Mutation by Mutation: A Minibinder Against a SnoaL-like Domain Protein

The target is a bacterial SnoaL-like domain-containing protein.

Target sequence: MSEASREIVLNAWKTFASHDAVQIEPVFTEDAEWLAPPGNATALALDCPSHMIGRTAIAGFLANDFGRLFVADVEVTFRGIHATDDLVVIEETMRSTLPGGGHYENDYCLVFELRDGLIHRVREYMDTSRAHRMVFGAGGI
Starting binder, 92 residues: MKEYKIVSVEADPEDSSAEVTLELDDGSRVTATLKKSSSESAESFVSKLREAAKEGRTVEVEIDDKGRIIMVFIELDNGDPKLIFAAADDDD

Predicted starting complex, target first:
């Protein structure tokens, strides 16, 4: 497994926590894309696209939009990290506090495609049923 | 982010917070504040920090210009990494 590709993605995750688009943008290729499940609860709650095109859109979401839904106490536990030369798969559980004080917890699988040492494409998978129940159901927003 | 050893964690349950003493490689120490939205969240995070301290684990911490902990990365015993975003609330 490639240690370099694993390190690239782990370092990128650290920039996501910065809430600073200037720090986030350089980890992506200019034309990078982030593909999340169409109609997923996060996109619906934030009125944001589930398919982001270009690093400016991706960094803007991570810096400015993510925190509008996941407002406090964000924790990410990596359950598995699997890397090849140009691909990294992360299995993770994310927890946070929602607007109104509700608890959010969900499981994700993210596939990071690398090009020239940068993230070129992110394919995000999640338990969409749980996300909808937690965001829009009882105790949600 | 910088690497530290955790020296101590002093919880303040009424304020949903803790004061964390961290030690750099050169032996110098810094004190930083962990604050959560509830006492339950703070207690959970304190427990993880105390476990890492007991085991002598190196942690990576990002501290803002007000001395608040905004992110912690902890390596687990089995070698699997754990990235914990301890996002601080906005300024008081």
């Amino acid at each position: 497994m490639s240690e370099a590709s694993r390190e690239i993605v782990l370092n990128a995750w650290k920039t996501f926590a910065s809430h600073d688009a200037v720090q986030i943008e350089p980890v992506f290729t200019e034309d990078a894309e982030w593909l999340a499940p169409p109609g997923n609860a996060t996109a619906l709650a934030l009125d944001c696209p589930s398919h982001m095109i270009g690093r400016t859109a991706i960094a803007g979401f991570l810096a400015n939009d993510f925190g509008r839904l996941f407002v406090a106490d964000v924790e990410v536990t990596f359950r598995g990290i699997h890397a090849t030369d140009d691909l990294v798969v992360i299995e993770e559980t994310m927890r946070s506090t929602l607007p109104g004080g509700g608890h959010y917890e969900n499981d994700y699988c993210l596939v990071f495609e690398l090009r020239d040492g940068l993230i070129h494409r992110v394919r995000e998978y999640m338990d969409t049923s749980r996300a909808h129940r937690m965001v829009f159901g009882a105790g949600g927003i | 982010m910088k690497e530290y050893k955790i020296v101590s964690v002093e919880a303040d349950p009424e304020d949903s917070s803790a004061e964390v003493t961290l030690e750099l490689d050169d032996g110098s120490r810094v004190t930083a504040t962990l604050k959560k939205s509830s006492s339950e969240s703070a207690e959970s995070f304190v427990s993880k920090l105390r476990e890492a301290a007991k085991e002598g684990r190196t942690v990576e911490v990002e501290i803002d210009d007000k001395g608040r902990i905004i992110m912690v990365f902890i390596e687990l015993d089995n070698g699997d990494p754990k990235l914990i975003f301890a996002a601080a609330d906005d300024d008081d």

Every structure and every change in binding described below is a computer prediction, not a laboratory measurement.

1. The first design pairs M71F with K82E, two mutations on neighboring binder strands. In the starting design, M71 rests against the target's K14 and A17, while K82 only grazes the target's V76 and T77. Is the M71F, K82E variant predicted to strengthen or weaken binding to the target?
Result: Neither; predicted binding stays about the same, and the starting design remains the current lead. F71 keeps A17 but loses K14. E82 forms a salt bridge with the target's R6. These changes may roughly cancel out.

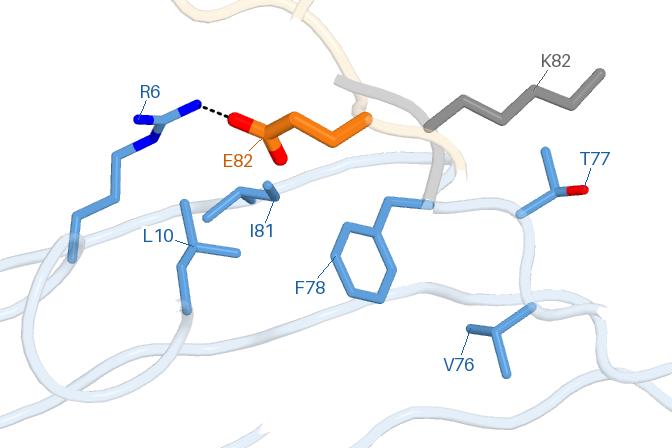
Binder mutation K82E, with the old side chain in gray, the new one in orange and target residues R6, L10, V76, T77, F78 and I81 in blue. Dashes in these pictures mark polar contacts in a single prediction; only those that persist from model to model count as bonds in the text.

2. The next design carries S41A, in the binder's first helix, and A88P, in a loop near its end. S41 barely meets the target's D73, and A88 has no steady contact. Is binding to the target diminished in the S41A, A88P variant?
Result: No; it is predicted to be enhanced, and both mutations are carried forward. A41 now sits against D73, while P88 still touches nothing steadily. Elsewhere, binder residues K36, K48 and P81 gain contacts with the target's D73, E75 and L10. The two mutations came together, so neither can claim the gain.

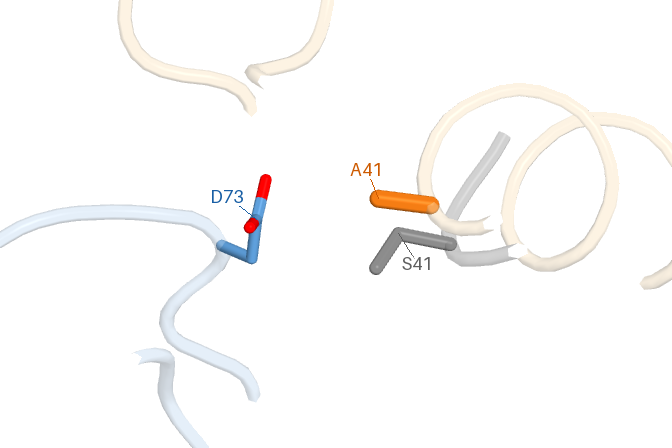
Binder mutation S41A beside target residue D73.

3. Three mutations arrive at once: K36E, P81D and L83F. In the current lead, K36 lies against the target's D73. P81 packs against L10, F78 and I81, and L83 against W13; both also make backbone-to-backbone hydrogen bonds, with F78 and V76. Does this trio improve binding, or is it a liability?
Result: It's a predicted liability, and the lead is unchanged. E36 places a negative charge near negative D73, and S37 loses its hydrogen bonds to that same residue. D81 keeps only F78, whereas F83 holds W13 and adds F78. Repulsion at D73 is a plausible cause, but the trio can't be separated.

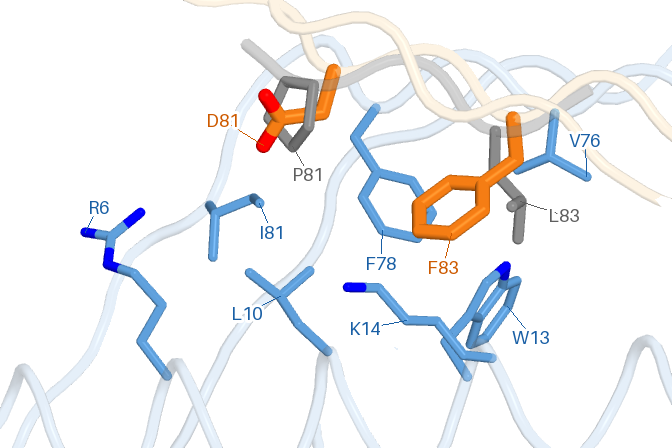
Binder mutations L83F and P81D, with target residues R6, L10, W13, K14, V76, F78 and I81.

4. This design joins S37Y to L83K. S37, in a binder loop, hydrogen-bonds to the target's D73 through both its backbone and its side chain. L83 packs against W13 and pairs with V76 along the strand. Is the S37Y, L83K variant predicted to strengthen or weaken binding to the target?
Result: Predicted to weaken it, by a large margin; the lead stays put. The model finds no trustworthy placement for the variant, so its new contacts can't be read. Trading a nonpolar leucine for a charged lysine beside W13 may contribute, as may the bulk of Y37.

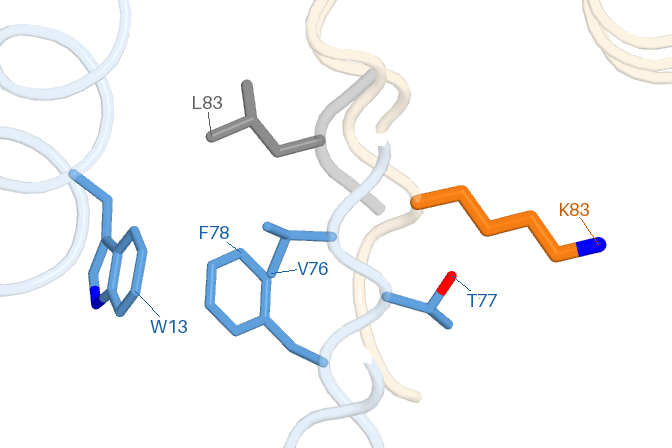
Binder mutation L83K laid onto the earlier design's pose, with target residues W13, V76, T77 and F78.

5. Position 41 returns with A41E, joined by D92N at the binder's tail. A41 packs against the target's D73; D92 has no steady contact. Is binding to the target diminished in the A41E, D92N variant?
Result: No, the prediction is that it is enhanced, and both mutations join the lead. E41 still packs against D73, though two negative charges now sit close together. N92 remains out of contact. The contacts listed for these two positions don't explain the gain.

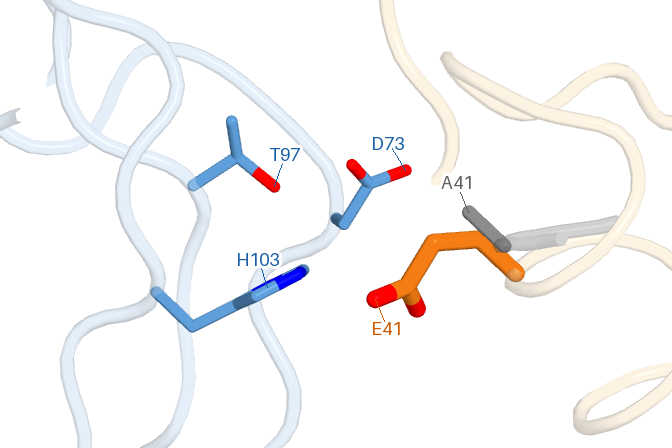
Binder mutation A41E near target residues D73, T97 and H103.

6. K48L is a single mutation in the binder's first helix. K48 forms a salt bridge with the target's E75, and leucine can't replace it. Does K48L improve binding, or is it a liability?
Result: It improves predicted binding and is carried forward. L48 has no steady target contact. Elsewhere, the binder's D80 gains a salt bridge with the target's R79, which may help, although E41 now also lies near like-charged E75. The lost salt bridge was evidently not essential in the model.

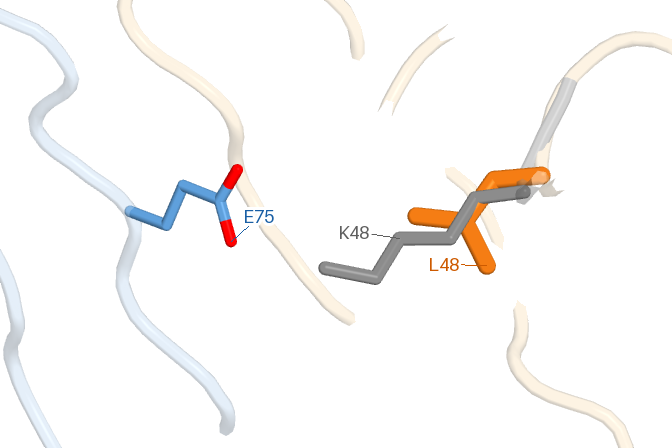
Binder mutation K48L near target residue E75.

7. F85P alters a binder strand directly. F85 packs against the target's A17 and V74 and shares a backbone-to-backbone hydrogen bond with V74. Is the F85P variant predicted to strengthen or weaken binding to the target?
Result: Neither; predicted binding is about the same, so F85 stays in the lead. P85 still packs against A17 and V74 but loses the backbone bond. The preserved nonpolar contact, with L83 newly touching A17, may offset that loss.

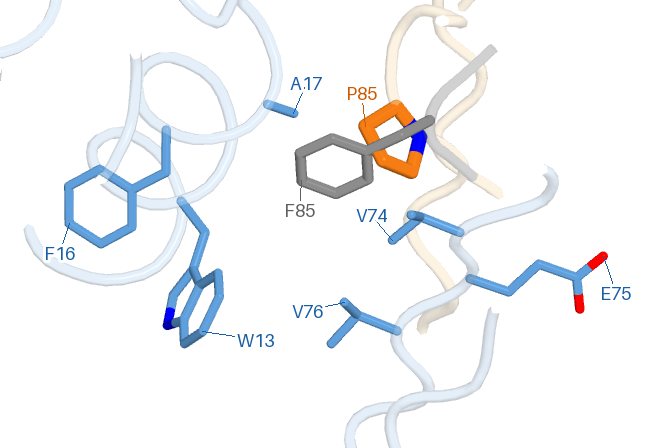
Binder mutation F85P, with target residues W13, F16, A17, V74, E75 and V76.

8. K82E is now tried alone. In this lead, K82 packs against the target's E75 and forms a salt bridge with it. Is binding to the target diminished in the K82E variant?
Result: Yes, greatly diminished by prediction, and K82 is kept. E82 gains contact with T77, including a hydrogen bond, but puts like charges together at E75. Two other salt bridges vanish as well: E41 with R95, and D80 with R79. Charge reversal is the likely cause. In the first design, K82 had no salt bridge to lose.

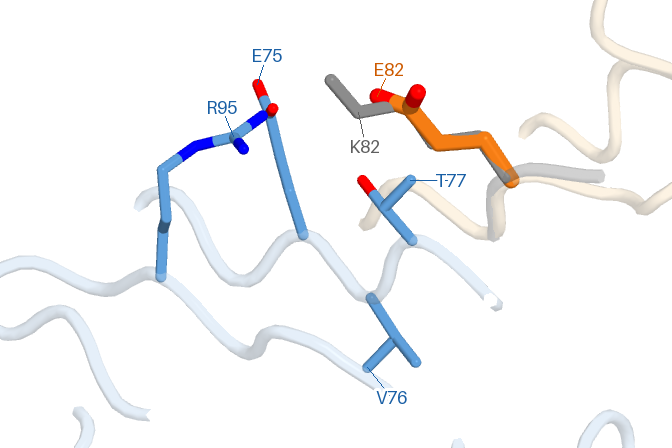
Binder mutation K82E, with target residues E75, V76, T77 and R95.

9. K36G strips a binder loop residue of its side chain. K36 packs against the target's D73 and forms salt bridges with D73 and E75. Does K36G improve binding, or is it a liability?
Result: It's a liability, and a large one, according to the prediction; K36 stays. G36 only brushes D73. The binder's F45 picks up E75, but E41 loses its salt bridge with R95. Losing a positive charge beside two acidic residues probably explains much of the drop.

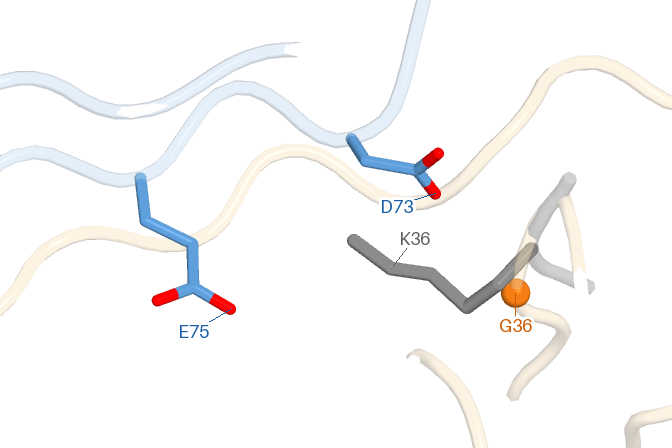
Binder mutation K36G near target residues D73 and E75.

10. Here E60Q and M71Q are combined. E60 forms a salt bridge with the target's K14, and M71 packs against K14 and A17. Is the E60Q, M71Q variant predicted to strengthen or weaken binding to the target?
Result: Predicted to weaken it severely; the lead keeps E60 and M71. No reliable pose emerges, so the new contacts are unknown. Glutamine has no charge to offer K14 at position 60 and is more polar than methionine at position 71. Either change could matter.

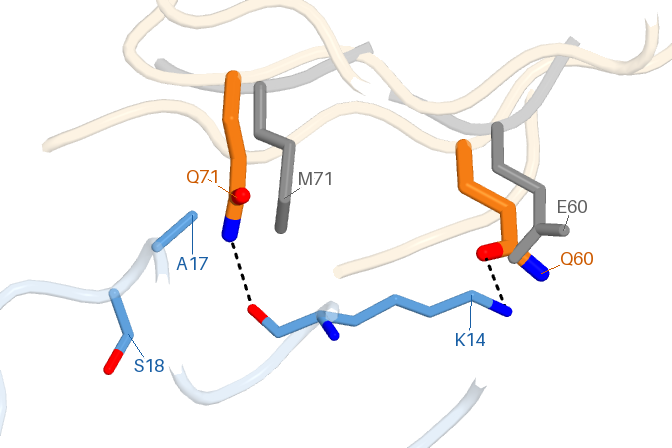
Binder mutations M71Q and E60Q, with target residues K14, A17 and S18.

11. E41S puts the original serine back, alongside D64S. E41 forms a salt bridge with the target's R95 and packs against D73, despite lying near the like charges of D73 and E75. D64 has no steady contact. Is binding to the target diminished in the E41S, D64S variant?
Result: Yes, it is predicted to be diminished, and the lead stands. S41 barely reaches D73, and S64 touches nothing steadily. The lost salt bridge with R95 is the likeliest reason, though D64S isn't ruled out.

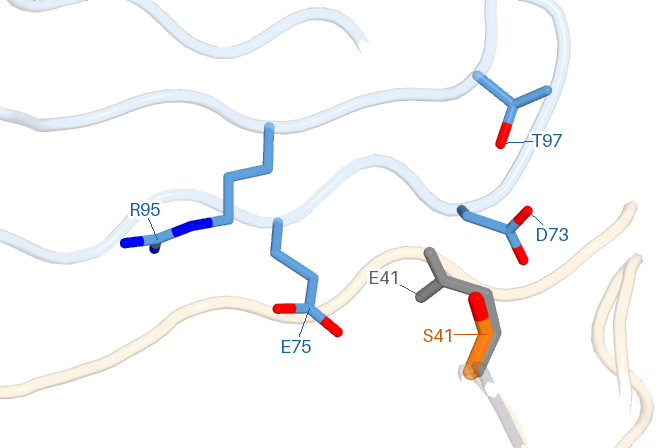
Binder mutation E41S, with target residues D73, E75, R95 and T97.

12. F45L swaps one nonpolar side chain for a smaller one in the binder's first helix. F45 has no steady contact with the target. Does F45L improve binding, or is it a liability?
Result: It improves binding in the prediction and enters the lead. L45 makes no steady contact either. Elsewhere, D80 gains packing against the target's F78, while K82 loses its packing against E75. These small shifts don't clearly explain the gain.

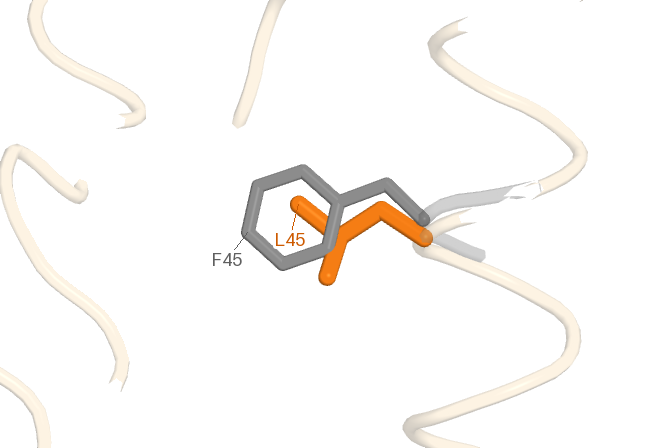
Binder mutation F45L, with no target residue close enough to be drawn.

13. K36R and S37K change adjacent loop residues. K36 packs against the target's D73 and forms a salt bridge with E75; S37 hydrogen-bonds to D73 through backbone and side chain. Is the K36R, S37K variant predicted to strengthen or weaken binding to the target?
Result: Predicted to weaken it, so K36 and S37 remain. R36 bonds well on paper, with salt bridges to both D73 and E75 and a hydrogen bond to D73's backbone. K37 keeps its own backbone bond to D73 and touches A72, but serine's side-chain bond is gone. That loss may outweigh the gains.

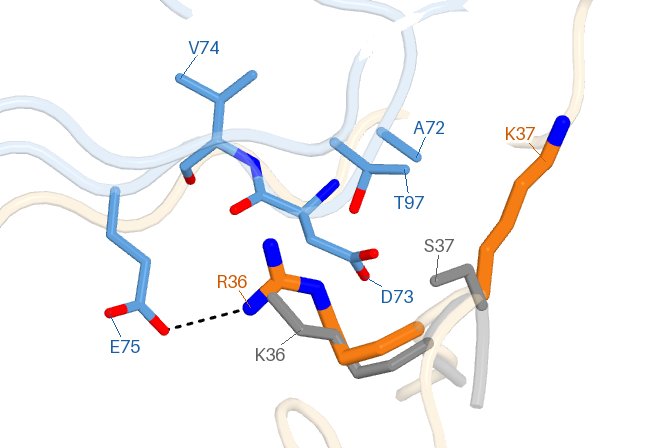
Binder mutations K36R and S37K, with target residues A72, D73, V74, E75 and T97.

14. This design combines E41N with P81S. E41 forms a salt bridge with the target's R95 and packs against D73. P81 packs against F78 and pairs with it through the backbone. Is binding to the target diminished in the E41N, P81S variant?
Result: Yes, strongly diminished by prediction; the lead is unchanged. N41 still packs against D73 but has no charge for R95. S81 keeps the backbone bond and loses the packing. K36 and S37 also lose contacts with D73. Both mutations remove something useful, and their shares can't be separated.

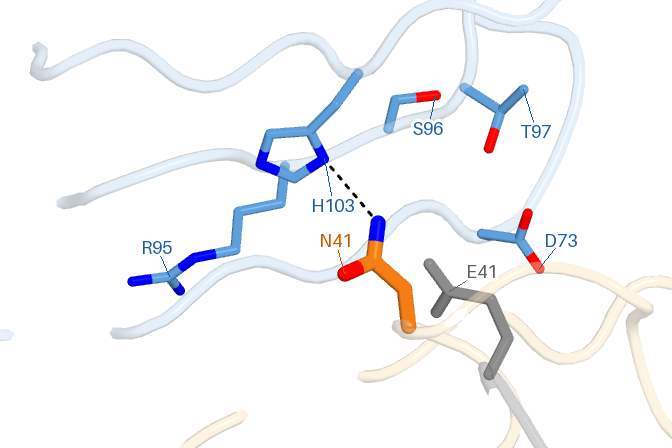
Binder mutation E41N, with target residues D73, R95, S96, T97 and H103.

15. S37L, L83R and F85N come together. S37 hydrogen-bonds to the target's D73. L83 packs against W13 and K14, and F85 against A17, H19 and V74; both also make backbone bonds along the strand. Does this trio improve binding, or is it a liability?
Result: It's a severe liability in the prediction, and none of the three is kept. The model settles on no dependable pose. Putting charged and polar side chains where L83 and F85 met nonpolar target residues is a likely contributor.

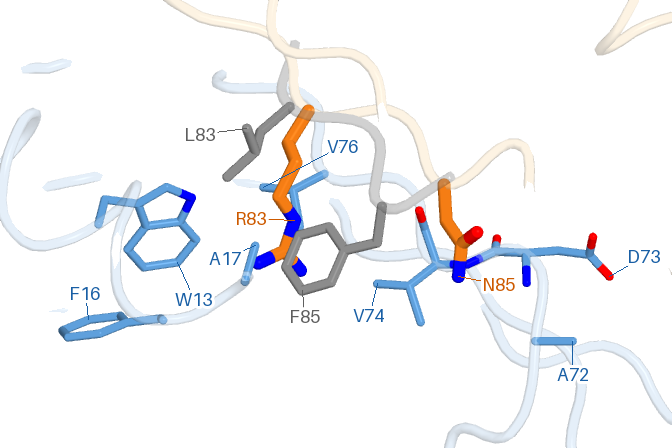
Binder mutations L83R and F85N, with target residues W13, F16, A17, A72, D73, V74 and V76.

16. I70Q replaces a nonpolar strand residue with a polar one. I70 has no steady target contact. Is the I70Q variant predicted to strengthen or weaken binding to the target?
Result: Neither; predicted binding stays about the same, and the lead retains I70. Q70 makes no steady contact either, which fits the lack of effect.

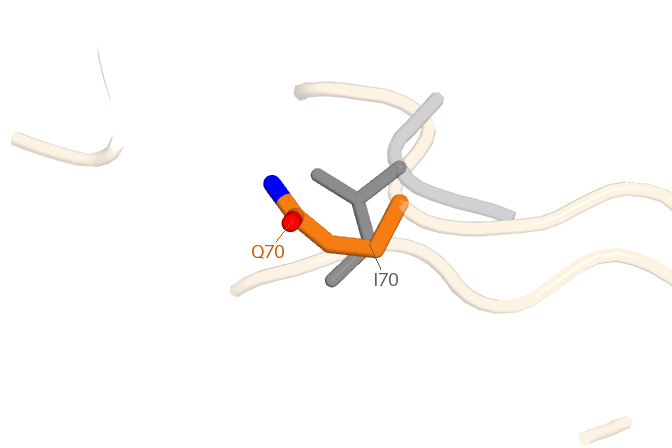
Binder mutation I70Q, with no target residue close enough to be drawn.

17. K36E, D80E and K82E all involve charged binder residues. K36 and K82 each form a salt bridge with the target's E75; D80 forms one with R79 and packs against F78. Is binding to the target diminished in this triple variant?
Result: Yes, the predicted loss is large, and the lead holds. No convincing pose is found. Two lysines facing acidic residues have become glutamates, so repulsion is the probable reason. D80E keeps its charge, and its own effect stays hidden.

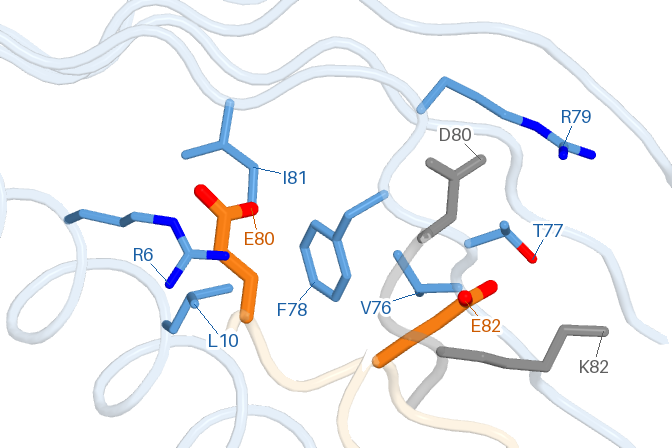
Binder mutations D80E and K82E laid onto the earlier design's pose, with target residues R6, L10, V76, T77, F78, R79 and I81.

18. D64R, I70Q and P81L are made together. D64 and I70 lack steady contacts; P81 packs against the target's F78 and pairs with its backbone. Does this trio improve binding, or is it a liability?
Result: It improves predicted binding, and all three mutations are carried forward. L81 retains both contacts with F78, and Q70 now hydrogen-bonds to the backbone of A17. R64 still touches nothing steadily. F73, K82 and F85 gain contacts with F78, T77 and V76. The new bond may help, but no single mutation can be credited.

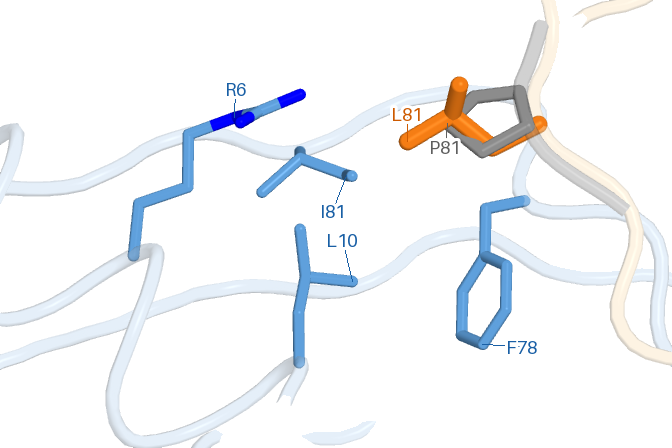
Binder mutation P81L, with target residues R6, L10, F78 and I81.

This last design is the overall best, predicted to bind far better than the starting design. It carries S41E, F45L, K48L, D64R, I70Q, P81L, A88P and D92N.

Final binder sequence: MKEYKIVSVEADPEDSSAEVTLELDDGSRVTATLKKSSSEEAESLVSLLREAAKEGRTVEVEIRDKGRIQMVFIELDNGDLKLIFAAPDDDN

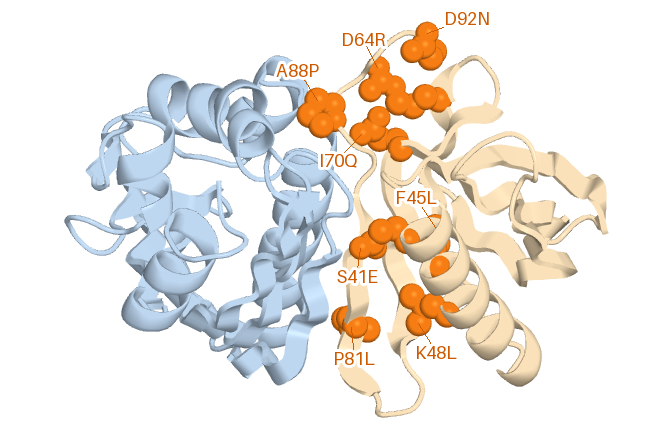
The whole final complex, with the target in pale blue, the binder in pale orange and the side chains that differ from the start shown as orange spheres.

What does this target want from a binder? The predictions favor matching its charges. Near the target's acidic D73 and E75, binder positions 36 and 82 suit lysine: K36G and the later K82E each cost a great deal alone. Arginine at 36 was tested only alongside S37K, so it remains unresolved. Not every lysine earns its place, since K48L helped.

Negative binder residues suit the basic spots: E41 for R95, D80 for R79 and E60 for K14. The support for E41 and E60 comes from combined mutations, and D80 was never tested alone.

Along the binder's outer strands, the predictions favor nonpolar side chains at 71, 81, 83 and 85, facing the target's K14, A17, W13, V74 and F78. Polar or charged replacements there appeared only in losing combinations. Some changes of shape are tolerated: F85P was neutral, as was M71F alongside K82E. Position 37 seems to want serine, because tyrosine, lysine and leucine all came with losses, though never alone.

Avoid negative charge at 36 or 82, and polar groups on the nonpolar strand face. Positions with little direct contact, such as 45, 48 and 70, leave more freedom, and can still shift the prediction for reasons the contacts don't show.